Tuning an antibody Fv against a bacterial RNA-binding protein

The target, a bacterial RNA-binding protein: MTQDQTPARPAPADVIDLQDYLKLAGLVDTGGEAKYLIQSGEVRLNGEVETRRRKKIQRGDRVKLDGQEHVVDF

The starting antibody Fv: VH: QVQLVQSGAEVKKPGSSVKVSCKASGYDFIYSLTNWVRQAPGQGLEYLGIILPYVNVVNYNEKFKGRVTITADKSTSTAYMELSSLRSEDTAVYYCARTPDPLIYDGRGMDVWGQGTMVTVSS VL: DVVMTQSPLSLPVTLGQPASISCRSSQSFPEEISKLILYWFQQRPGQSPRRLIYQASIRASGVPDRFSGSGSGTDFTLKISRVEAEDVGVYYCMQKFKGRRTFGQGTKLEIK

Predicted starting complex, target first:
């Protein structure tokens, strides 16, 4: 459903896109920042560099950026 | 209308703690980020940290090394910032500021600010 | 750590004349990134800060079009085309990158 192009507010979910997690965690303010950091290899997911912006992440995953690790707990 | 209303001024002794509240209205507090910033008298702005209430994700300025605790009460739409082990250099006006839902609004950080809370630490 | 350096720190201006405030980052970024992470705030005497500009050049809602932002890389500028009495206050740039937020030291604008 994409009729108005305005994304709905997030609801509790089992998975979300990595790029959206970075925004929700306040690590980026824009999609452009998220794209840059992910595609340039700055983000690690569960110990491995992740370059896919739409990689699904879930509760218990570990996201690392700039030496700081965040455990996903939504 | 979007509004952030902060708790009143505090006078504290060195070594004690202060907890400043920031009550949100007019928007979906749970899905928005709340930033905390302080300003010492006659000085510039200094960032403290940010919280997303939805998933209780908090990020802090490393300078404060565990002295700052940021929390939120989703049922009252209120964010809190607690600063412990107070020193005279912690005398400042403390502000909260909204970043609207980042999945809806791109790059619009700190768009609405609270009125500020003066915290005076004096011996 | 990124340091944001503003110039001048004190800016006396005659009413109706232009004003220009510089902000320089100690760290260089690609042009597309450097613009996305730069904000300008205004703080009038006795008031909370107010967001003027985001993404280096986009005016926030309700900000008069006499305010404009420009720049990329390490150098950014806030301009006021015709200073009015209500523009008195302190102006801050801020860079946000990887969750870290750094303000410039501020530029105090006064009417002379």
């Amino acid at each position: 459903m994409t009729q108005d192009q305005t994304p709905a507010r997030p609801a509790p979910a089992d998975v979300i896109d990595l790029q959206d997690y970075l925004k929700l965690a306040g690590l980026v303010d824009t999609g452009g920042e998220a794209k840059y950091l992910i595609q340039s290899g700055e983000v690690r997911l569960n110990g491995e560099v992740e370059t896919r912006r739409r990689k699904k992440i879930q509760r218990g995953d570990r996201v690392k950026l700039d030496g700081q690790e965040h455990v996903v707990d939504f | 209308q979007v509004q952030l209303v902060q708790s009143g001024a505090e006078v504290k002794k060195p070594g004690s703690s202060v907890k400043v509240s920031c009550k949100a209205s007019g928007y979906d507090f749970i899905y928005s980020l709340t930033n905390w910033v302080r300003q010492a008298p006659g000085q510039g702005l200094e960032y403290l940290g940010i919280i997303l209430p939805y998933v209780n994700v908090v990020n802090y300025n490393e300078k404060f090394k565990g002295r700052v605790t940021i929390t939120a009460d989703k049922s009252t739409s209120t964010a809190y910032m607690e600063l412990s082990s107070l020193r005279s250099e912690d005398t400042a006006v403390y502000y909260c500021a909204r970043t609207p839902d980042p999945l809806i609004y791109d790059g619009r950080g700190m768009d609405v600010w609270g009125q500020g809370t003066m915290v005076t630490v004096s011996s | 750590d990124v340091v944001m350096t503003q110039s001048p720190l004190s800016l006396p201006v005659t009413l109706g004349q232009p004003a220009s405030i510089s902000c320089r980052s100690s760290q260089s970024f690609p042009e597309e990134i450097s613009k996305l992470i730069l904000y300008w705030f205004q703080q009038r005497p006795g008031q909370s800060p107010r967001r003027l500009i985001y993404q280096a050049s986009i005016r926030a809602s309700g900000v008069p079009d006499r305010f404009s932002g420009s720049g990329s890389g390490t150098d950014f500028t806030l301009k006021i085309s015709r200073v009015e009495a209500e523009d008195v206050g302190v102006y801050y740039c801020m860079q946000k990158f990887k969750g870290r937020r750094t303000f410039g030291q501020g530029t105090k604008l006064e009417i002379k």

The site centers on target residues Lys23 to Leu37. The heavy chain (VH) covers Lys23, Leu24 and Ala25, the light chain (VL) covers Glu33, Tyr36 and Leu37, and both meet at the target's Asp29. Binder residues carry a VH or VL label and are numbered sequentially along each chain. Every structure and binding outcome here is a computer prediction, and none is measured. Each design is compared with the working design, the best one so far.

1. Problem: What are VL Lys96Ser and VL Gly99Ala together likely to do to binding? Solution: Likely enhance it, so this becomes the working design. VL Lys96 forms salt bridges with target Asp29 and Glu33 and hydrogen bonds to the nearby backbone, whereas serine simply hydrogen bonds to Asp29. VL Ala99 keeps glycine's backbone bond to target Leu27 and also rests against that residue. A small polar group may fit beside Asp29 more easily than lysine, but this pair alone cannot show which mutation helps.

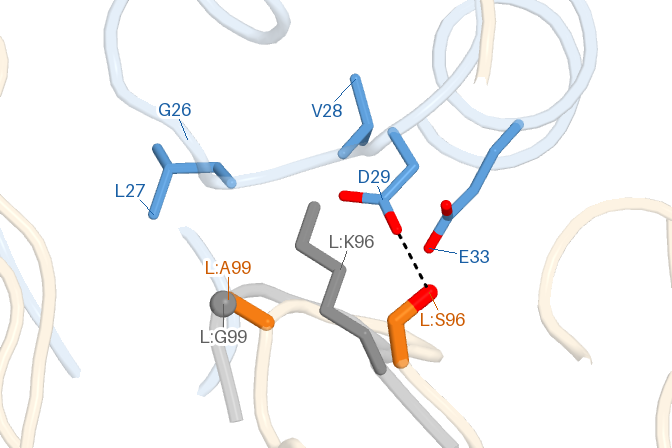
VL Lys96Ser and Gly99Ala near target Leu27, Asp29 and Glu33, with old side chains gray, new ones orange and target residues blue. The close-ups each come from a single predicted structure, whose polar contacts are dashed; only those that persist from model to model count as bonds in the text.

2. Problem: What is the predicted binding consequence of VH Asp106Arg? Solution: Decline. Aspartate forms a salt bridge with target Lys23, lies against Thr30 and hydrogen bonds to the Gly31 backbone. Arginine gives all that up and only grazes target Asp29, while VH Pro102 loses its backbone bond to Lys23. A long, positive side chain probably sits poorly beside that lysine. Aspartate stays.

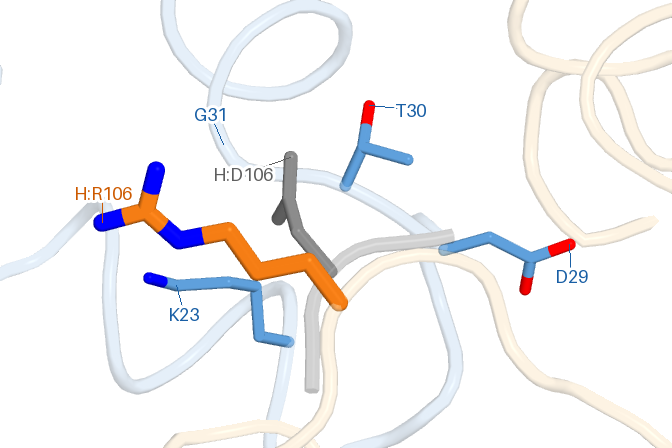
VH Asp106Arg with target Lys23, Asp29, Thr30 and Gly31.

3. Problem: How should VL Ile33Val rank against the working design? Solution: Level with it in predicted binding. Both side chains lean on target Tyr36, and valine also touches Glu33. This helix surface seems content with either branched hydrophobic residue, and isoleucine is kept.

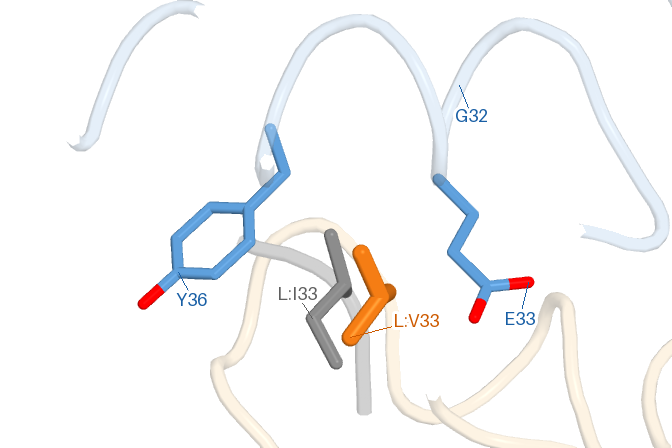
VL Ile33Val beside target Gly32, Glu33 and Tyr36.

4. Problem: Hypothetically, would VH Ile50Met make binding worse or better? Solution: Neither, as modelled. Isoleucine only brushes target Gly26, while the more flexible methionine settles against Ala25, and VH Tyr54 picks up target Pro12. The extra contact brings no evident benefit, so methionine is set aside.

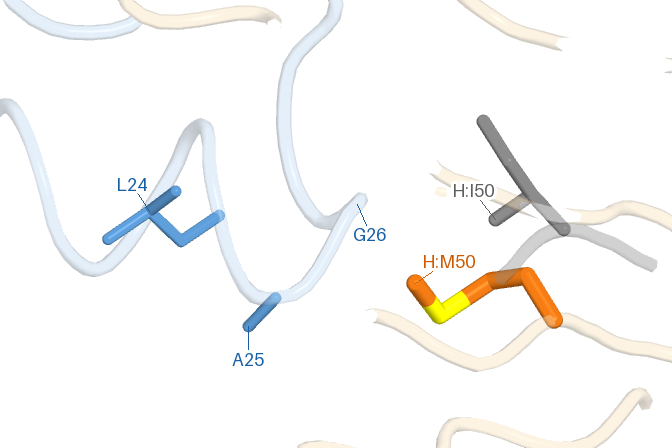
VH Ile50Met near target Leu24, Ala25 and Gly26.

5. Problem: Is a design with VH Asp28Asn and VH Val58Ile worse at binding? Solution: No, it is predicted to be comparable. Neither position holds a lasting contact with the target, before or after. Elsewhere, VH Tyr54 gains target Pro12 and VL Arg100 loses some contact with target Asp66. Neither mutation is carried forward.

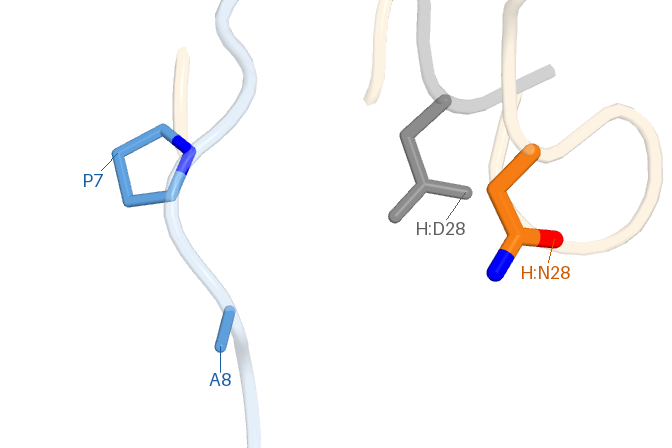
VH Asp28Asn with target Pro7 and Ala8.

6. Problem: Does VH Pro102Gly improve complementarity at the interface? Solution: No, predicted binding is unchanged. Glycine retains the backbone hydrogen bond to target Lys23 but lacks the ring that lies against Lys23 and Leu24. VH Val57 also loses target Ala25. New contacts, from VH Leu33 to target Gly26 and VH Val55 to target Asp73, may compensate. Proline stays.

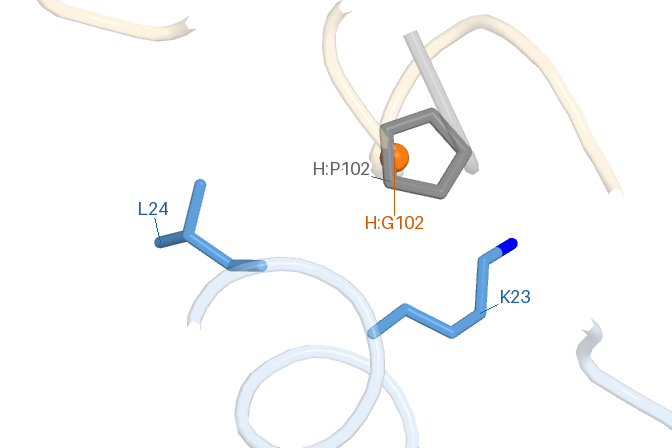
VH Pro102Gly beside target Lys23 and Leu24.

7. Problem: What is VH Leu52Phe likely to do to binding? Solution: Likely nothing. Leucine and phenylalanine both sit against target Leu24, which suggests that leucine already supplies enough hydrophobic surface. The working design is unchanged.

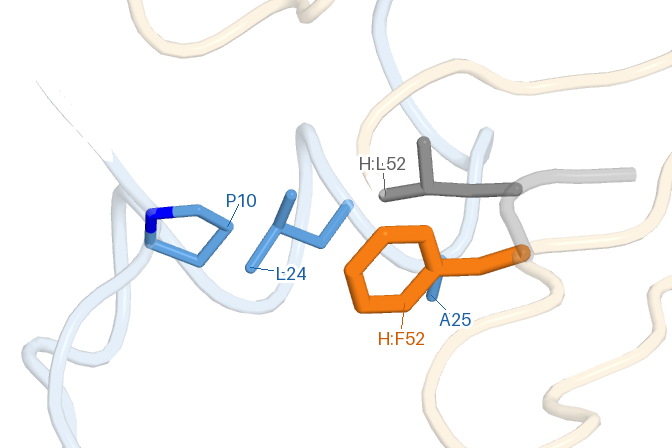
VH Leu52Phe near target Pro10, Leu24 and Ala25.

8. Problem: What verdict describes the expected effect of VH Val57Trp on binding? Solution: Improvement. Valine reaches only target Ala25, while tryptophan spreads across Tyr21, Leu24, Ala25 and Phe74. Its broad, flat ring plausibly suits this patch of aromatic and aliphatic side chains. Tryptophan joins the working design.

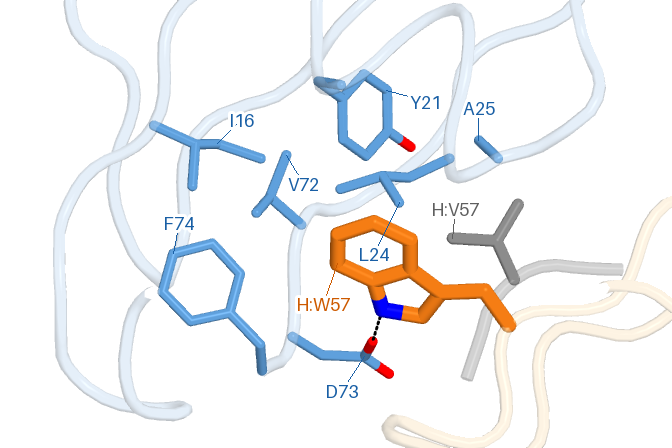
VH Val57Trp among target Tyr21, Leu24, Ala25 and Phe74.

9. Problem: Where should VH Trp57His rank against the working design? Solution: Level with it, by prediction. Of tryptophan's target partners, histidine keeps only Ala25, as valine did, so its own contacts do not explain the tie. Neighbors may make up the difference, since VH Tyr54 gains target Phe74 and VH Val55 gains target Asp73. Tryptophan is retained.

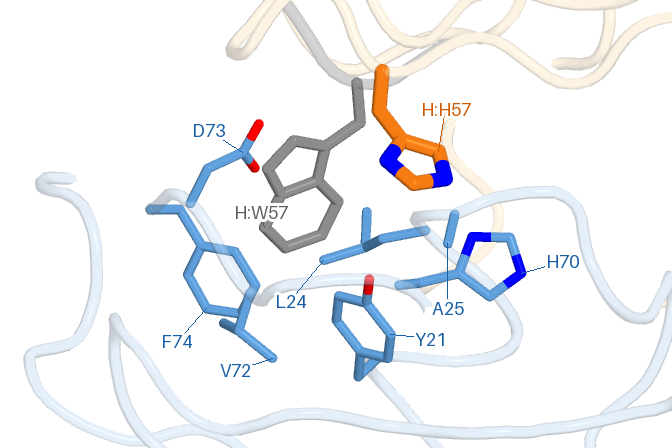
VH Trp57His with target Tyr21, Leu24, Ala25 and Phe74.

10. Problem: Would VL Glu32Ser make this a worse binder or a better one? Solution: Neither, in the computed ranking. Glutamate lies against target Tyr36, which the shorter serine scarcely reaches. That contact appears to contribute little, though glutamate remains in place.

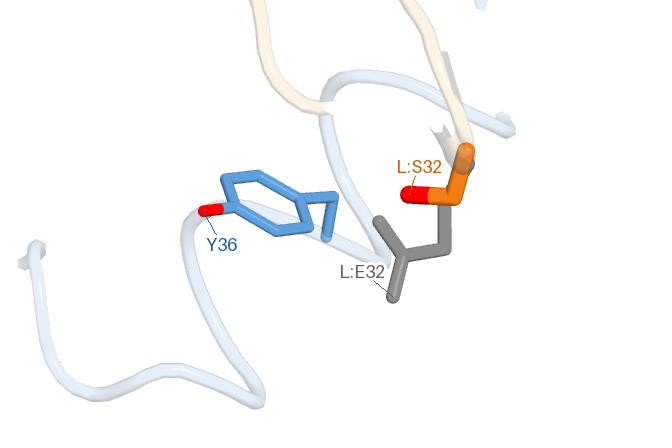
VL Glu32Ser beside target Tyr36.

11. Problem: With VH Trp57 now present, is VH Pro102Gly worse at binding than the working design? Solution: Yes, it is predicted to be worse. Glycine again keeps the backbone bond and loses the ring's contact with target Lys23 and Leu24. This time VH Trp57 also loses Leu24, VH Glu62 its hydrogen bond to target Gln68, and VL Lys98 its salt bridge to target Asp66, despite some new contacts elsewhere. Proline's rigidity may matter more alongside tryptophan, so a neutral result need not transfer between designs. Proline is kept.

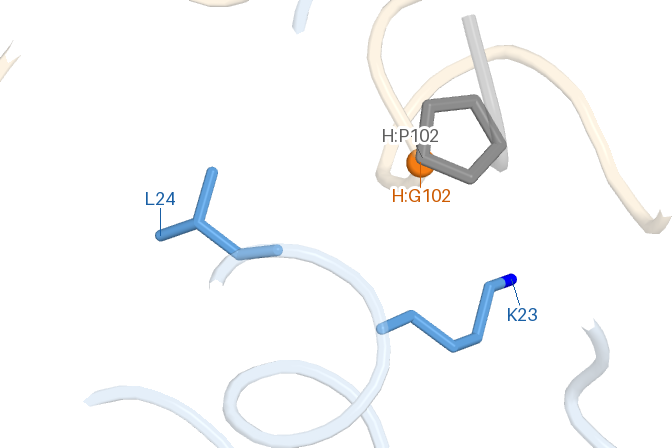
VH Pro102Gly with target Lys23 and Leu24.

12. Problem: Does VL Ala99Gly improve the fit with the target? Solution: Yes, predicted binding improves, and glycine returns to the working design. The backbone hydrogen bond to target Leu27 survives without alanine's packing, and VH Trp57 gains target Val72. Glycine may let the loop adopt a more comfortable shape. This also suggests that VL Lys96Ser drives the gain in design 1.

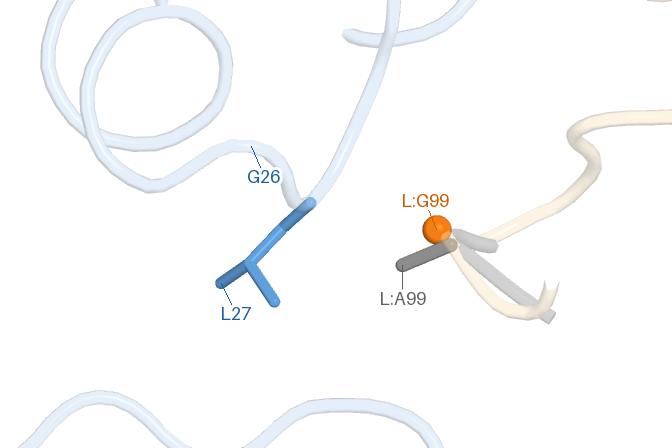
VL Ala99Gly near target Gly26 and Leu27.

13. Problem: What is the likely effect of VL Leu36Gln on binding? Solution: Likely none. Leucine touches target Gly32, whereas glutamine meets Thr30 and hydrogen bonds to it. VL Tyr39 gains packing against target Asp29 as VL Ile33 loses target Tyr36. The trade looks even, and leucine stays.

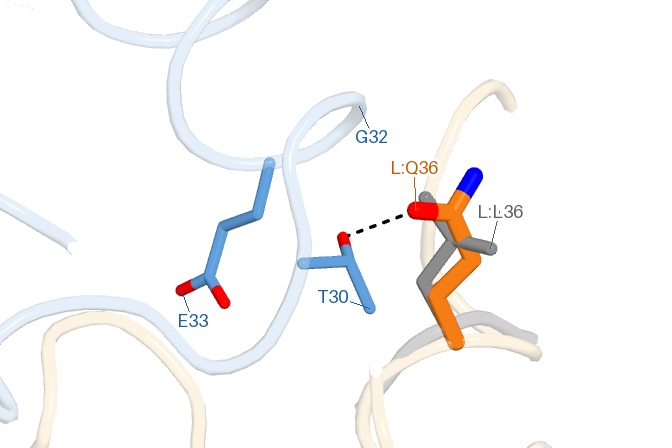
VL Leu36Gln with target Thr30, Gly32 and Glu33.

14. Problem: What is the modelled binding consequence of VH Gly107Val with VL Ile33Leu? Solution: Decline. VH Val107 presses against target Asp29 without glycine's backbone hydrogen bond, and target Lys23 loses its bonds to VH Pro102 and VH Asp106. VL Leu33 keeps target Tyr36 and adds Glu33. Distortion of the VH loop by valine is a plausible cause, although neither mutation is tested alone. Both are dropped.

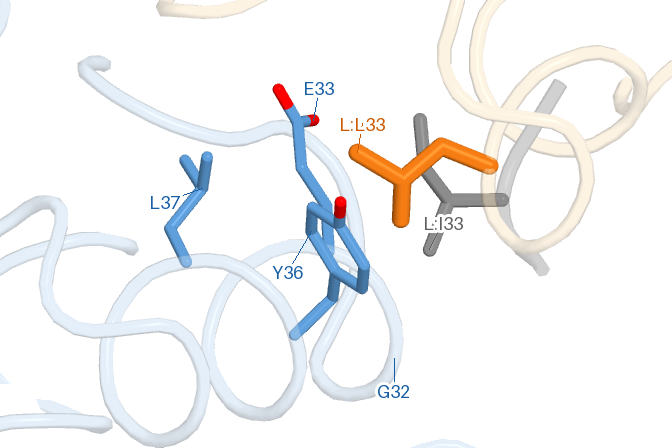
VL Ile33Leu near target Glu33, Tyr36 and Leu37.

15. Problem: How should a design with VH Tyr31Gln and VL Gln55Leu rank? Solution: Level with the working design in predicted binding. Glutamine at VH 31 lies against target Arg9 as tyrosine does, and either residue at VL 55 merely skims target Thr30. Both positions seem tolerant, and neither mutation is adopted.

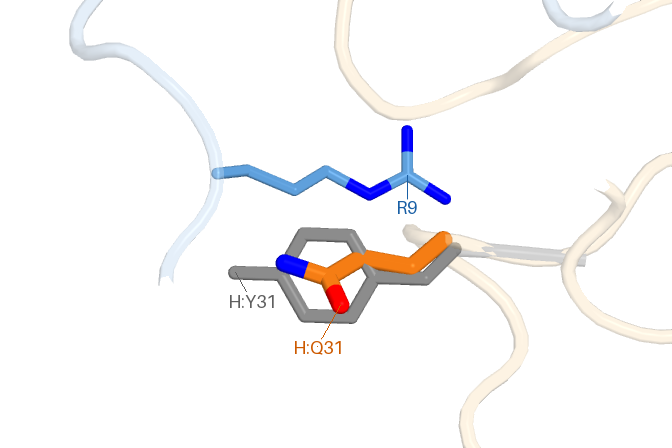
VH Tyr31Gln beside target Arg9.

The best overall is design 12, which differs from the start by VH Val57Trp and VL Lys96Ser. It ranks far above the start in predicted binding, and its interface is modelled with confidence.

Its sequence: VH: QVQLVQSGAEVKKPGSSVKVSCKASGYDFIYSLTNWVRQAPGQGLEYLGIILPYVNWVNYNEKFKGRVTITADKSTSTAYMELSSLRSEDTAVYYCARTPDPLIYDGRGMDVWGQGTMVTVSS VL: DVVMTQSPLSLPVTLGQPASISCRSSQSFPEEISKLILYWFQQRPGQSPRRLIYQASIRASGVPDRFSGSGSGTDFTLKISRVEAEDVGVYYCMQSFKGRRTFGQGTKLEIK

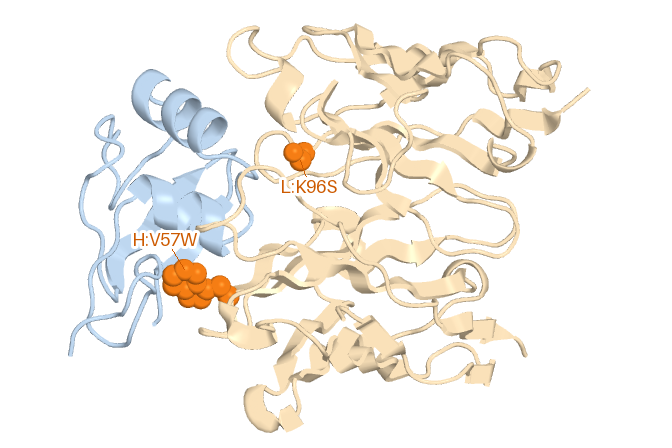
The final complex, with the target pale blue, the binder pale orange, and VH Trp57 and VL Ser96 as orange spheres.

What does this target want from a binder? The predictions favor an aromatic ring at VH 57, where tryptophan covers the patch around target Tyr21, Leu24, Ala25 and Phe74, and histidine does about as well. At target Lys23 they favor a negative charge from VH Asp106, supported by VH Pro102. Around target Leu27 and Asp29 they favor small residues: serine at VL 96 for its hydrogen bond, and glycines at VL 99 and VH 107 for backbone pairing. VL Arg101 supplies a salt bridge to target Asp29, and VL Lys98 and VL Arg100 to target Asp66, though these positions are never varied.

The predictions argue against arginine at VH 106, alanine at VL 99, glycine at VH 102 once VH Trp57 is present, and probably bulk at VL 96 or VH 107. Trading similar hydrophobic residues at VH 50, VH 52 or VL 33 brings no computed gain.